Engineer: The target is a CENP-V/GFA domain-containing protein from Burkholderiales.

Target sequence: MEASSGGCTCGQIQYSIGGPALQLVACHCGMCRRMTGAPFSSYLVVKEAQFDVTAADDSLASYAVTERATRHFCRRCGTPVFNTNPHTYTGLVMLYLGTVQGHETLVPGVAIFCEDKLPWVSLPEAAKPFAAAPRR

Starting minibinder sequence: GNVTVGGLTWTPAAYEVMKELMQAMADDMEKLVAEAEETEHEFHEFMPLLIHFVYIARQKGETEVADKMYARLKALEAAFEKMMEELEKANQ

Modelled complex:
């Protein structure tokens, strides 16, 4: 485990990770682009039981992206911090890579929804690409 | 031994944690597909994690674990494709 802590831009949300990261994913789907305002998202998959988050001044807010998926973000600075999906991804948290302390040394090992990838974005050589796009 | 991909290192202990979780994720996805729930987005997020685990298990030399998971994934793909075809027919 190379990543052990992180937080939002303003510091009001801080978290620690007490166990191994299971996966580092680059997601190229349009939903991830819209939710982050970035050309793609990257996230670290960890066990919720080993994820400890604290938030000052009631700063941890949430938005139901779908009936199953919730984005958690800082209401003060707007930083998207992590996602949960308890119905499908029971006991897991998906941490946005940019909020992880030391993220600059990490490279996604998996790239998903690559059929939706913006044409100017290159995949890391280490990343195993998966083409699949959602069906209508 | 350790396995390292993309800057993430799986020690033997971390590998055991990952193995338990990936098996539980496969169980959950099989259940969702069997119940014909619309899980297309999650399926495409979930399957790459399981496939990557198969790769890690093979790198660790746990060939039987890798082969068993791979067989589960092939069956799950087939079941998912059948489920999606049936859901598309029901929505016509």
């Amino acid at each position: 485990m190379e990543a052990s802590s992180g937080g939002c831009t303003c510091g009001q949300i801080q978290y620690s990770i007490g166990g191994p990261a299971l996966q580092l994913v680059a997601c190229h789907c349009g939903m991830c682009r819209r939710m982050t305002g970035a050309p793609f998202s990257s996230y670290l998959v960890v066990k919720e039981a080993q994820f400890d988050v604290t938030a000052a001044d009631d700063s941890l807010a949430s938005y139901a992206v779908t009936e199953r998926a919730t984005r958690h973000f800082c209401r003060r600075c707007g930083t998207p911090v992590f996602n949960t999906n308890p119905h499908t991804y029971t006991g897991l948290v998906m941490l946005y890579l940019g909020t992880v302390q030391g993220h600059e040394t990490l490279v996604p090992g998996v790239a998903i929804f690559c059929e939706d990838k913006l044409p100017w974005v290159s995949l890391p050589e280490a990343a195993k690409p998966f083409a699949a796009a959602p069906r209508r | 031994g350790n396995v390292t991909v993309g800057g993430l290192t799986w020690t033997p202990a971390a590998y055991e944690v990952m193995k338990e979780l990936m098996q539980a994720m496969a169980d959950d996805m099989e259940k969702l597909v069997a119940e014909a729930e619309e899980t297309e987005h999650e399926f495409h997020e979930f399957m790459p994690l399981l496939i990557h685990f198969v790769y890690i298990a093979r790198q660790k030399g746990e060939t039987e674990v890798a082969d068993k998971m791979y067989a589960r994934l092939k069956a799950l793909e087939a079941a998912f494709e059948k489920m999606m075809e049936e859901l598309e027919k029901a929505n016509q």

Analyst: Every structure and binding outcome here is computed rather than measured.

Engineer: In what direction, if any, would swapping the binder's Leu49 to Arg and Met84 to His move binding?

Analyst: Sharply downward, by prediction, so the start remains the running best. Leu49 in helix 2 rests against target Gln23, and Met84 in helix 3 against target Arg135. The variant cannot be placed reliably on the target. Burying a charge at position 49 may be costly, but neither swap is tested alone.

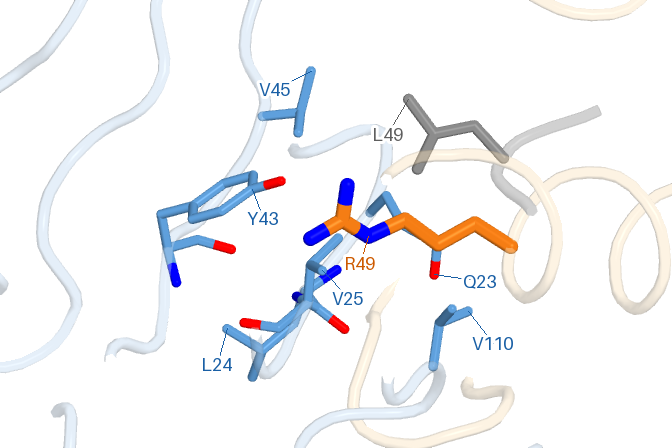
Leu49 to Arg laid onto the earlier pose near target Gln23, Val25 and Tyr43, with the old side chain gray, the new one orange and target residues blue. Dashes in these pictures mark polar contacts in a single prediction; the text goes by what most predictions agree on, which may be fewer bonds.

Engineer: Does Glu37 to Asp make this a weaker binder?

Analyst: Stronger, in fact, as modelled, and it becomes the running best. Either acid in this loop forms a salt bridge with target Arg68. The shorter one may hold it with less flexibility, though neighboring contacts also rearrange.

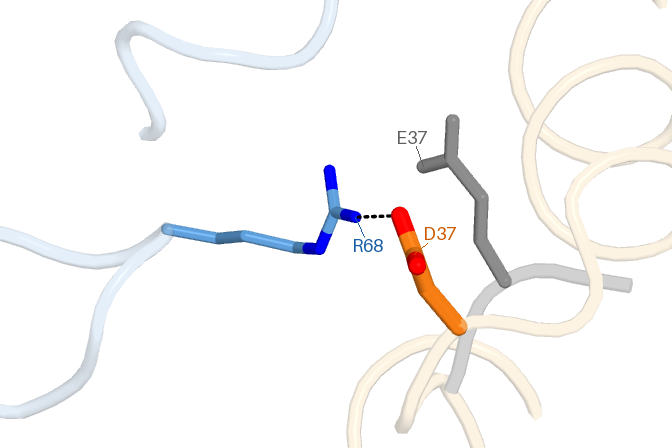
Glu37 to Asp beside target Arg68.

Engineer: Is Met25 to Gln harmful or helpful to the complex?

Analyst: Neither; it is predicted to be roughly neutral, so Met25 stays. This helix 1 methionine grazes target Leu92, whereas glutamine meets target Tyr89 and Leu92 and hydrogen-bonds to the Thr90 backbone. Losing binder Asp37's salt bridge may offset those gains.

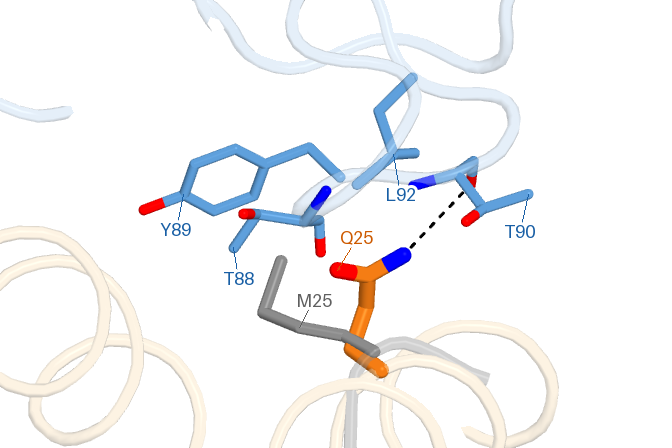
Met25 to Gln near target Tyr89, Thr90 and Leu92.

Engineer: Which way would His44 to Asp move binding?

Analyst: Downward in the prediction, so His44 stays. From helix 2, histidine lies against target Phe113, Ala132 and Ala133 and hydrogen-bonds to the Ala132 backbone. Aspartate keeps the Phe113 contact and pairs with target Arg135, which apparently cannot replace the ring's fit and hydrogen bond.

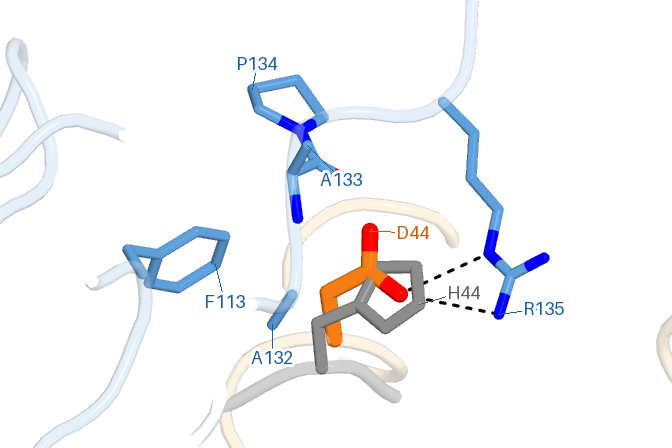
His44 to Asp near target Phe113, Ala132, Ala133 and Arg135.

Engineer: Does Trp10 to Tyr weaken binding?

Analyst: No, predicted binding strengthens, and this design becomes the running best. Both strand 2 residues hydrogen-bond to the backbone of target Leu22, but tyrosine also nestles against that leucine. The smaller ring seems to fit more closely.

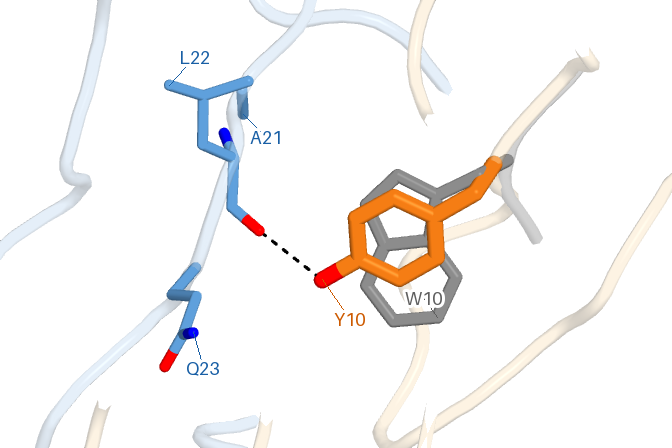
Trp10 to Tyr beside target Ala21, Leu22 and Gln23.

Engineer: Is Met18 to Leu harmful or helpful?

Analyst: Roughly neutral, as computed, so the running best is unchanged. Either hydrophobic side chain covers target Leu22 from helix 1. Elsewhere, binder Glu42 gains a salt bridge to target Arg68, while binder Glu45 loses touch with target Tyr43 and Ile112.

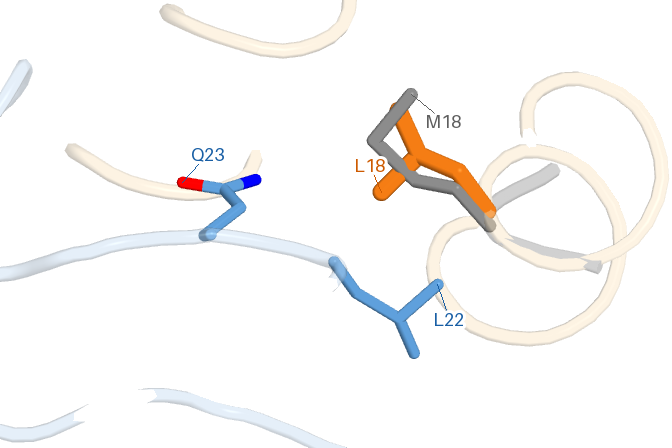
Met18 to Leu beside target Leu22 and Gln23.

Engineer: Where would Glu38 to Ile with His41 to Tyr take binding?

Analyst: Downward, by prediction, and both are dropped. Loop position 38 only brushes target Arg68 either way. In helix 2, His41 sits on target Cys29 and Phe113, while tyrosine meets another patch, including target Met31, Met35 and Val65, and the binder shifts. The larger ring may drive that move, but the swaps' effects cannot be separated.

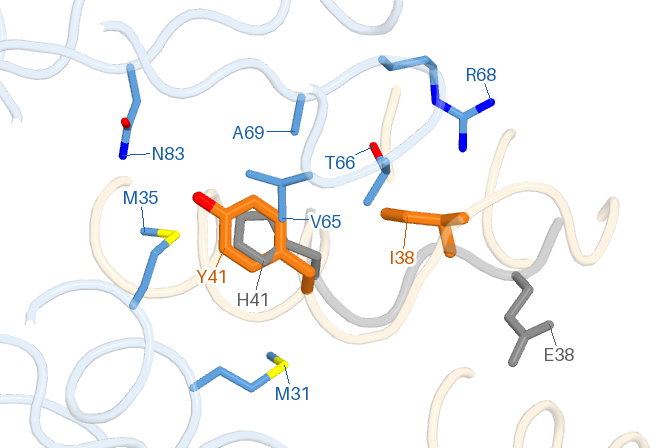
His41 to Tyr and Glu38 to Ile, with the old binder laid onto the new pose, near target Met31, Met35, Val65 and Arg68.

Engineer: Do Met18 to Leu and Leu21 to Val together make a weaker binder?

Analyst: A stronger one, as modelled, and both join the running best. Position 18 still covers target Leu22. Nearby in helix 1, Val21 keeps leucine's contacts with target Lys47 and Leu92 and adds Leu22. Since Met18 to Leu alone is neutral, the gain probably comes from the compact valine, perhaps in concert with Leu18.

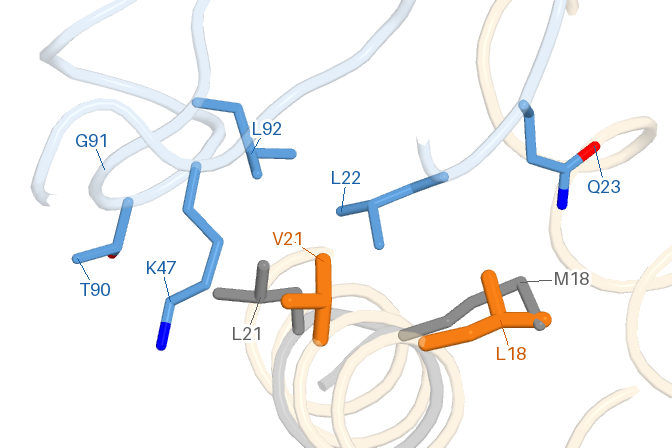
Leu21 to Val and Met18 to Leu near target Leu22, Lys47 and Leu92.

Engineer: Is Leu8 to Glu with Val21 to Tyr harmful or helpful?

Analyst: Very harmful in the prediction, so neither is kept. Leu8 in strand 2 lies along target Ala21, Gln23 and Leu24; glutamate instead hydrogen-bonds to the target backbone at Leu24 and Gly109. Tyr21 retains valine's partners, but binder Glu20 loses its salt bridge to target Lys47. Charge replacing hydrophobic packing, added bulk, or both could be responsible.

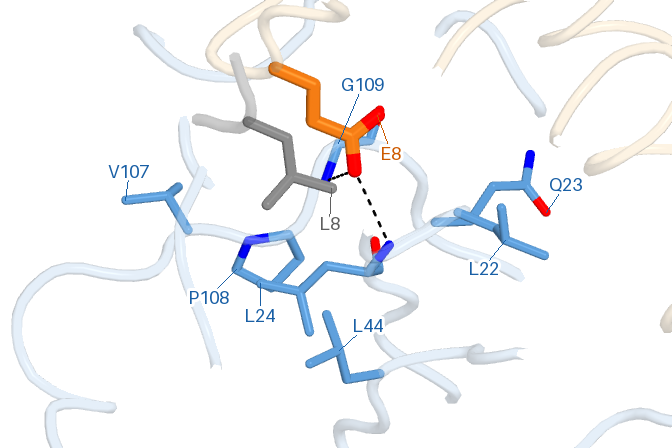
Leu8 to Glu near target Gln23, Leu24 and Gly109.

Engineer: In what direction, if any, would Glu88 to Arg move binding?

Analyst: Predicted binding stays put, as does the running best. Glu88 in helix 3 pairs with target Arg135, while arginine finds no lasting partner. That salt bridge seems to contribute little.

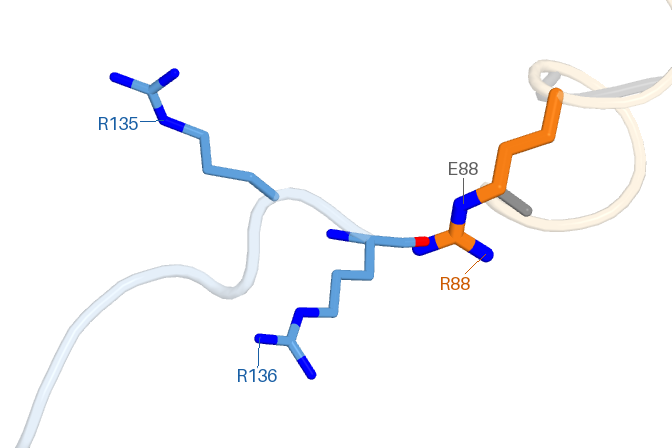
Glu88 to Arg near target Arg135 and Arg136.

Engineer: Does Ile51 to Tyr make the binder weaker?

Analyst: Just equivalent, as computed, so Ile51 stays. Both helix 2 residues lean on target Phe130, and the aromatic ring brings no evident advantage. Binder His52 gains contact with target Gly109, while some helix 1 contacts lapse.

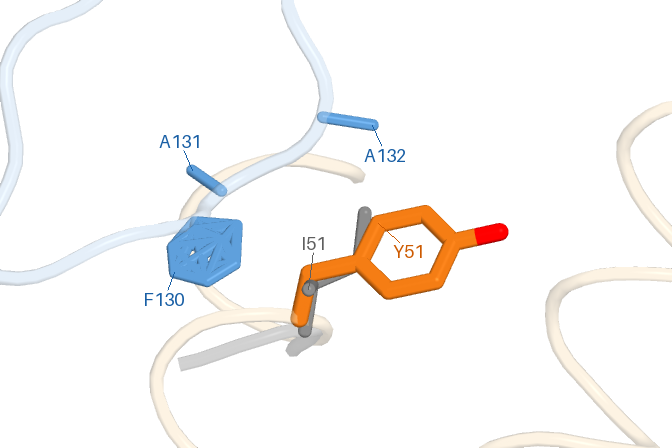
Ile51 to Tyr beside target Phe130.

Engineer: Does Val17 to Leu harm or help the complex?

Analyst: Neither, by prediction, and Val17 remains. Both reach target Pro20, Leu22 and Lys47 from helix 1, so the extra carbon finds no new partner.

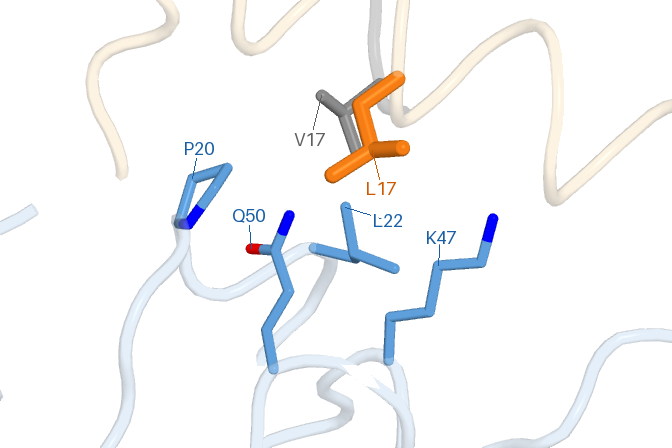
Val17 to Leu near target Pro20, Leu22 and Lys47.

Engineer: Which way would Glu45 to Leu move binding?

Analyst: Neither way, as modelled, so Glu45 stays. This helix 2 glutamate hydrogen-bonds to target Tyr43 and rests on Ile112 and Phe113, which leucine only skims. The contacts do not explain why that loss is tolerated.

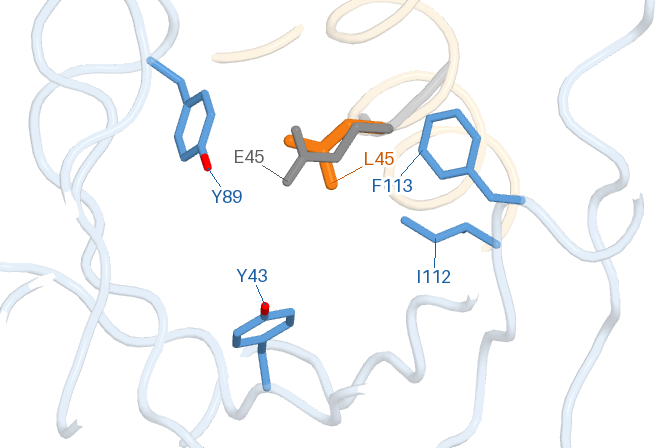
Glu45 to Leu near target Tyr43, Ile112 and Phe113.

Engineer: Would Val21 to Ser give a weaker binder?

Analyst: An about equal one is predicted, and Val21 is retained. Serine makes only glancing contact with valine's target partners, Leu22, Lys47 and Leu92. Valine's earlier advantage may therefore owe more to shedding leucine's bulk than to added packing.

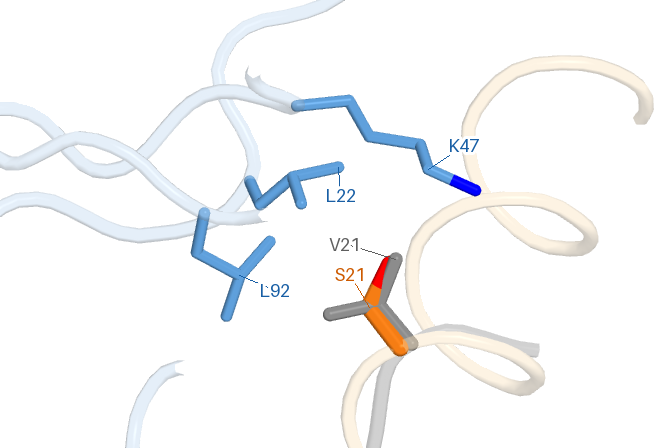
Val21 to Ser near target Leu22, Lys47 and Leu92.

Engineer: Is Leu18 to Arg harmful or helpful?

Analyst: Severely harmful, as computed, so Leu18 stays. Arginine still touches target Leu22 and even hydrogen-bonds to its backbone, but binder Leu49 loses a hydrogen bond to target Gln23, and binder His52 its packing there. A site that accepts methionine and leucine probably buries a charge poorly.

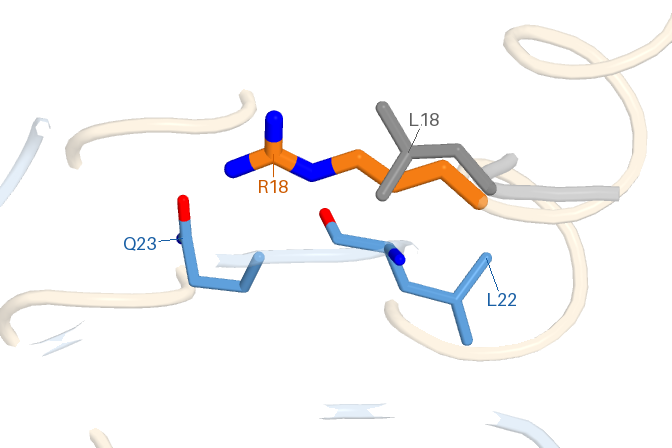
Leu18 to Arg beside target Leu22 and Gln23.

Engineer: In what direction would Asp28 to Asn move binding?

Analyst: Upward, by prediction, making this the running best. Aspartate in helix 1 hardly reaches target Thr88 and Thr90, whereas asparagine hydrogen-bonds to the backbone of target His87. Its amide supplies a donor that aspartate lacks, a plausible reason for the gain. Binder Glu42 also picks up hydrogen bonds to target Asn85 and Thr88.

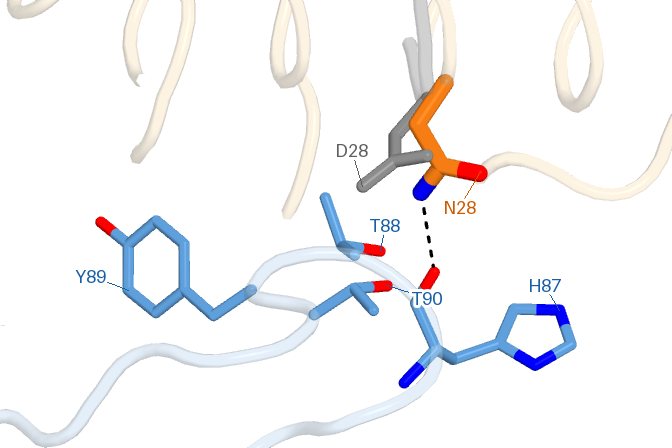
Asp28 to Asn near target His87, Thr88 and Thr90.

Engineer: Do Glu38 to Val and Phe46 to Val weaken binding?

Analyst: They strengthen it in the prediction, and both enter the running best. Position 38 stays at the fringe of target Arg68 and Thr88. In helix 2, Phe46 covers target Thr88 and Tyr89, while valine keeps only Tyr89. New contacts with target His87, Lys128 and Arg135 suggest the binder settles differently, though neither swap can take sole credit.

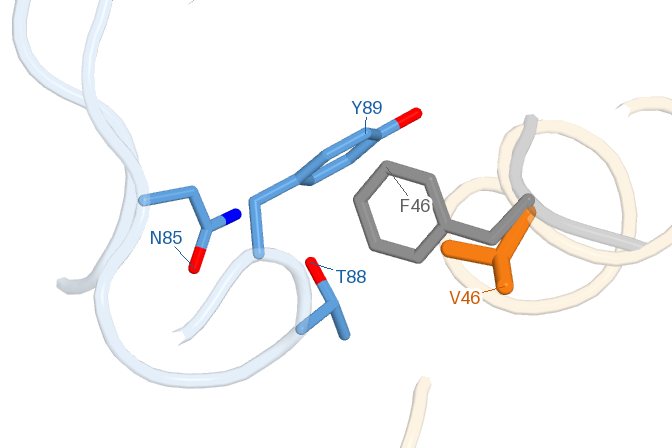
Phe46 to Val near target Asn85, Thr88 and Tyr89.

Engineer: Is Val46 to Ser with Glu81 to Tyr harmful or helpful?

Analyst: Roughly neutral, as modelled, and neither is kept. Serine loosens valine's contact with target Tyr89, perhaps offset by binder Leu32 meeting target Thr88 and binder Glu45 hydrogen-bonding to Tyr89. Position 81 in helix 3 has no stable target partner either way.

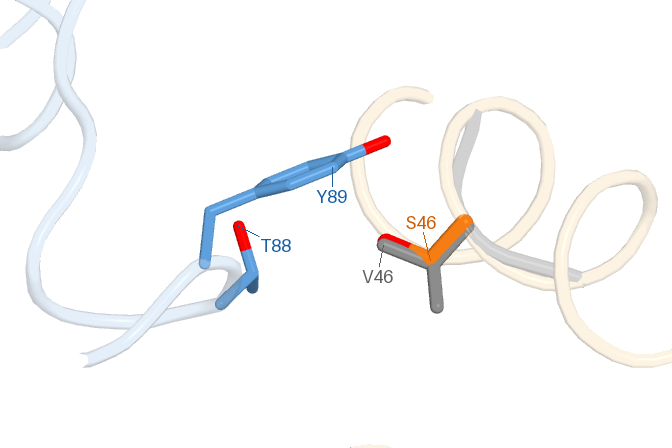
Val46 to Ser beside target Thr88 and Tyr89.

Engineer: Where would Glu81 to Asp with Lys82 to Asp move binding?

Analyst: It is expected to stay put, so the running best stands. Neither helix 3 position engages the target consistently before or after, which probably explains the indifference to charge.

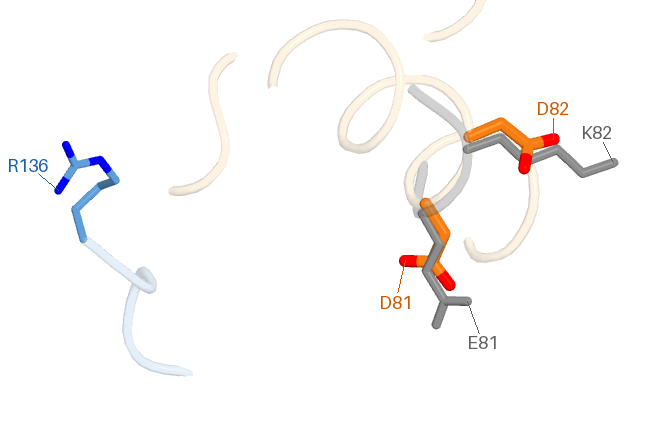
Glu81 to Asp and Lys82 to Asp with target Arg136.

Engineer: Which design is best overall?

Analyst: The one carrying Trp10 to Tyr, Met18 to Leu, Leu21 to Val, Asp28 to Asn, Glu37 to Asp, Glu38 to Val and Phe46 to Val. Its predicted binding is far better than the start's, and its interface is modelled with confidence.

Its sequence: GNVTVGGLTYTPAAYEVLKEVMQAMADNMEKLVAEADVTEHEFHEVMPLLIHFVYIARQKGETEVADKMYARLKALEAAFEKMMEELEKANQ

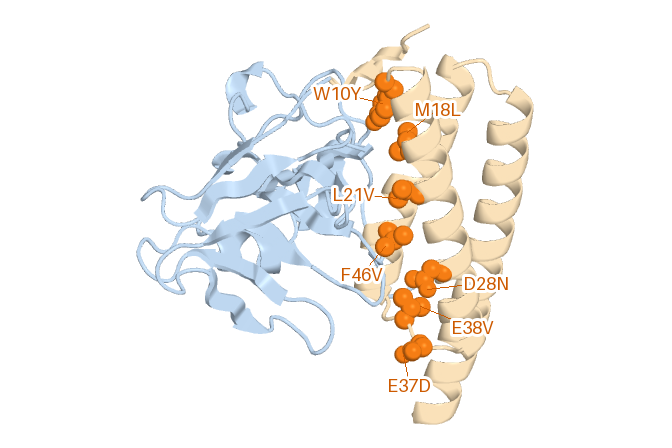
The whole final complex, with the target pale blue, the binder pale orange and side chains that differ from the start as orange spheres.

Engineer: What does this target want from a binder?

Analyst: Along target Pro20 to Val25, the predictions favor hydrophobic cover from binder Leu8, Val17, Leu18 and Leu49, with Tyr10 adding a hydrogen bond to the target backbone. Binder position 21 suits a small side chain, either valine or serine.

At the target's loops, they favor binder Asn28 bonding to the His87 backbone, a short acid at binder position 37 facing Arg68, and binder His44 against Phe113, with His41 alongside. Binder Val46, favored together with Val38, meets target Tyr89, and either isoleucine or tyrosine at binder position 51 covers target Phe130.

The predictions disfavor arginine at binder position 18 and aspartate at 44. Charges at 8 or 49 and tyrosine at 41 are suspect too, though each appears only with another swap. The swaps at 81, 82 and 88 show little effect. An added hydrogen bond or salt bridge is no guarantee of better predicted binding, especially when it brings charge into a closely packed site.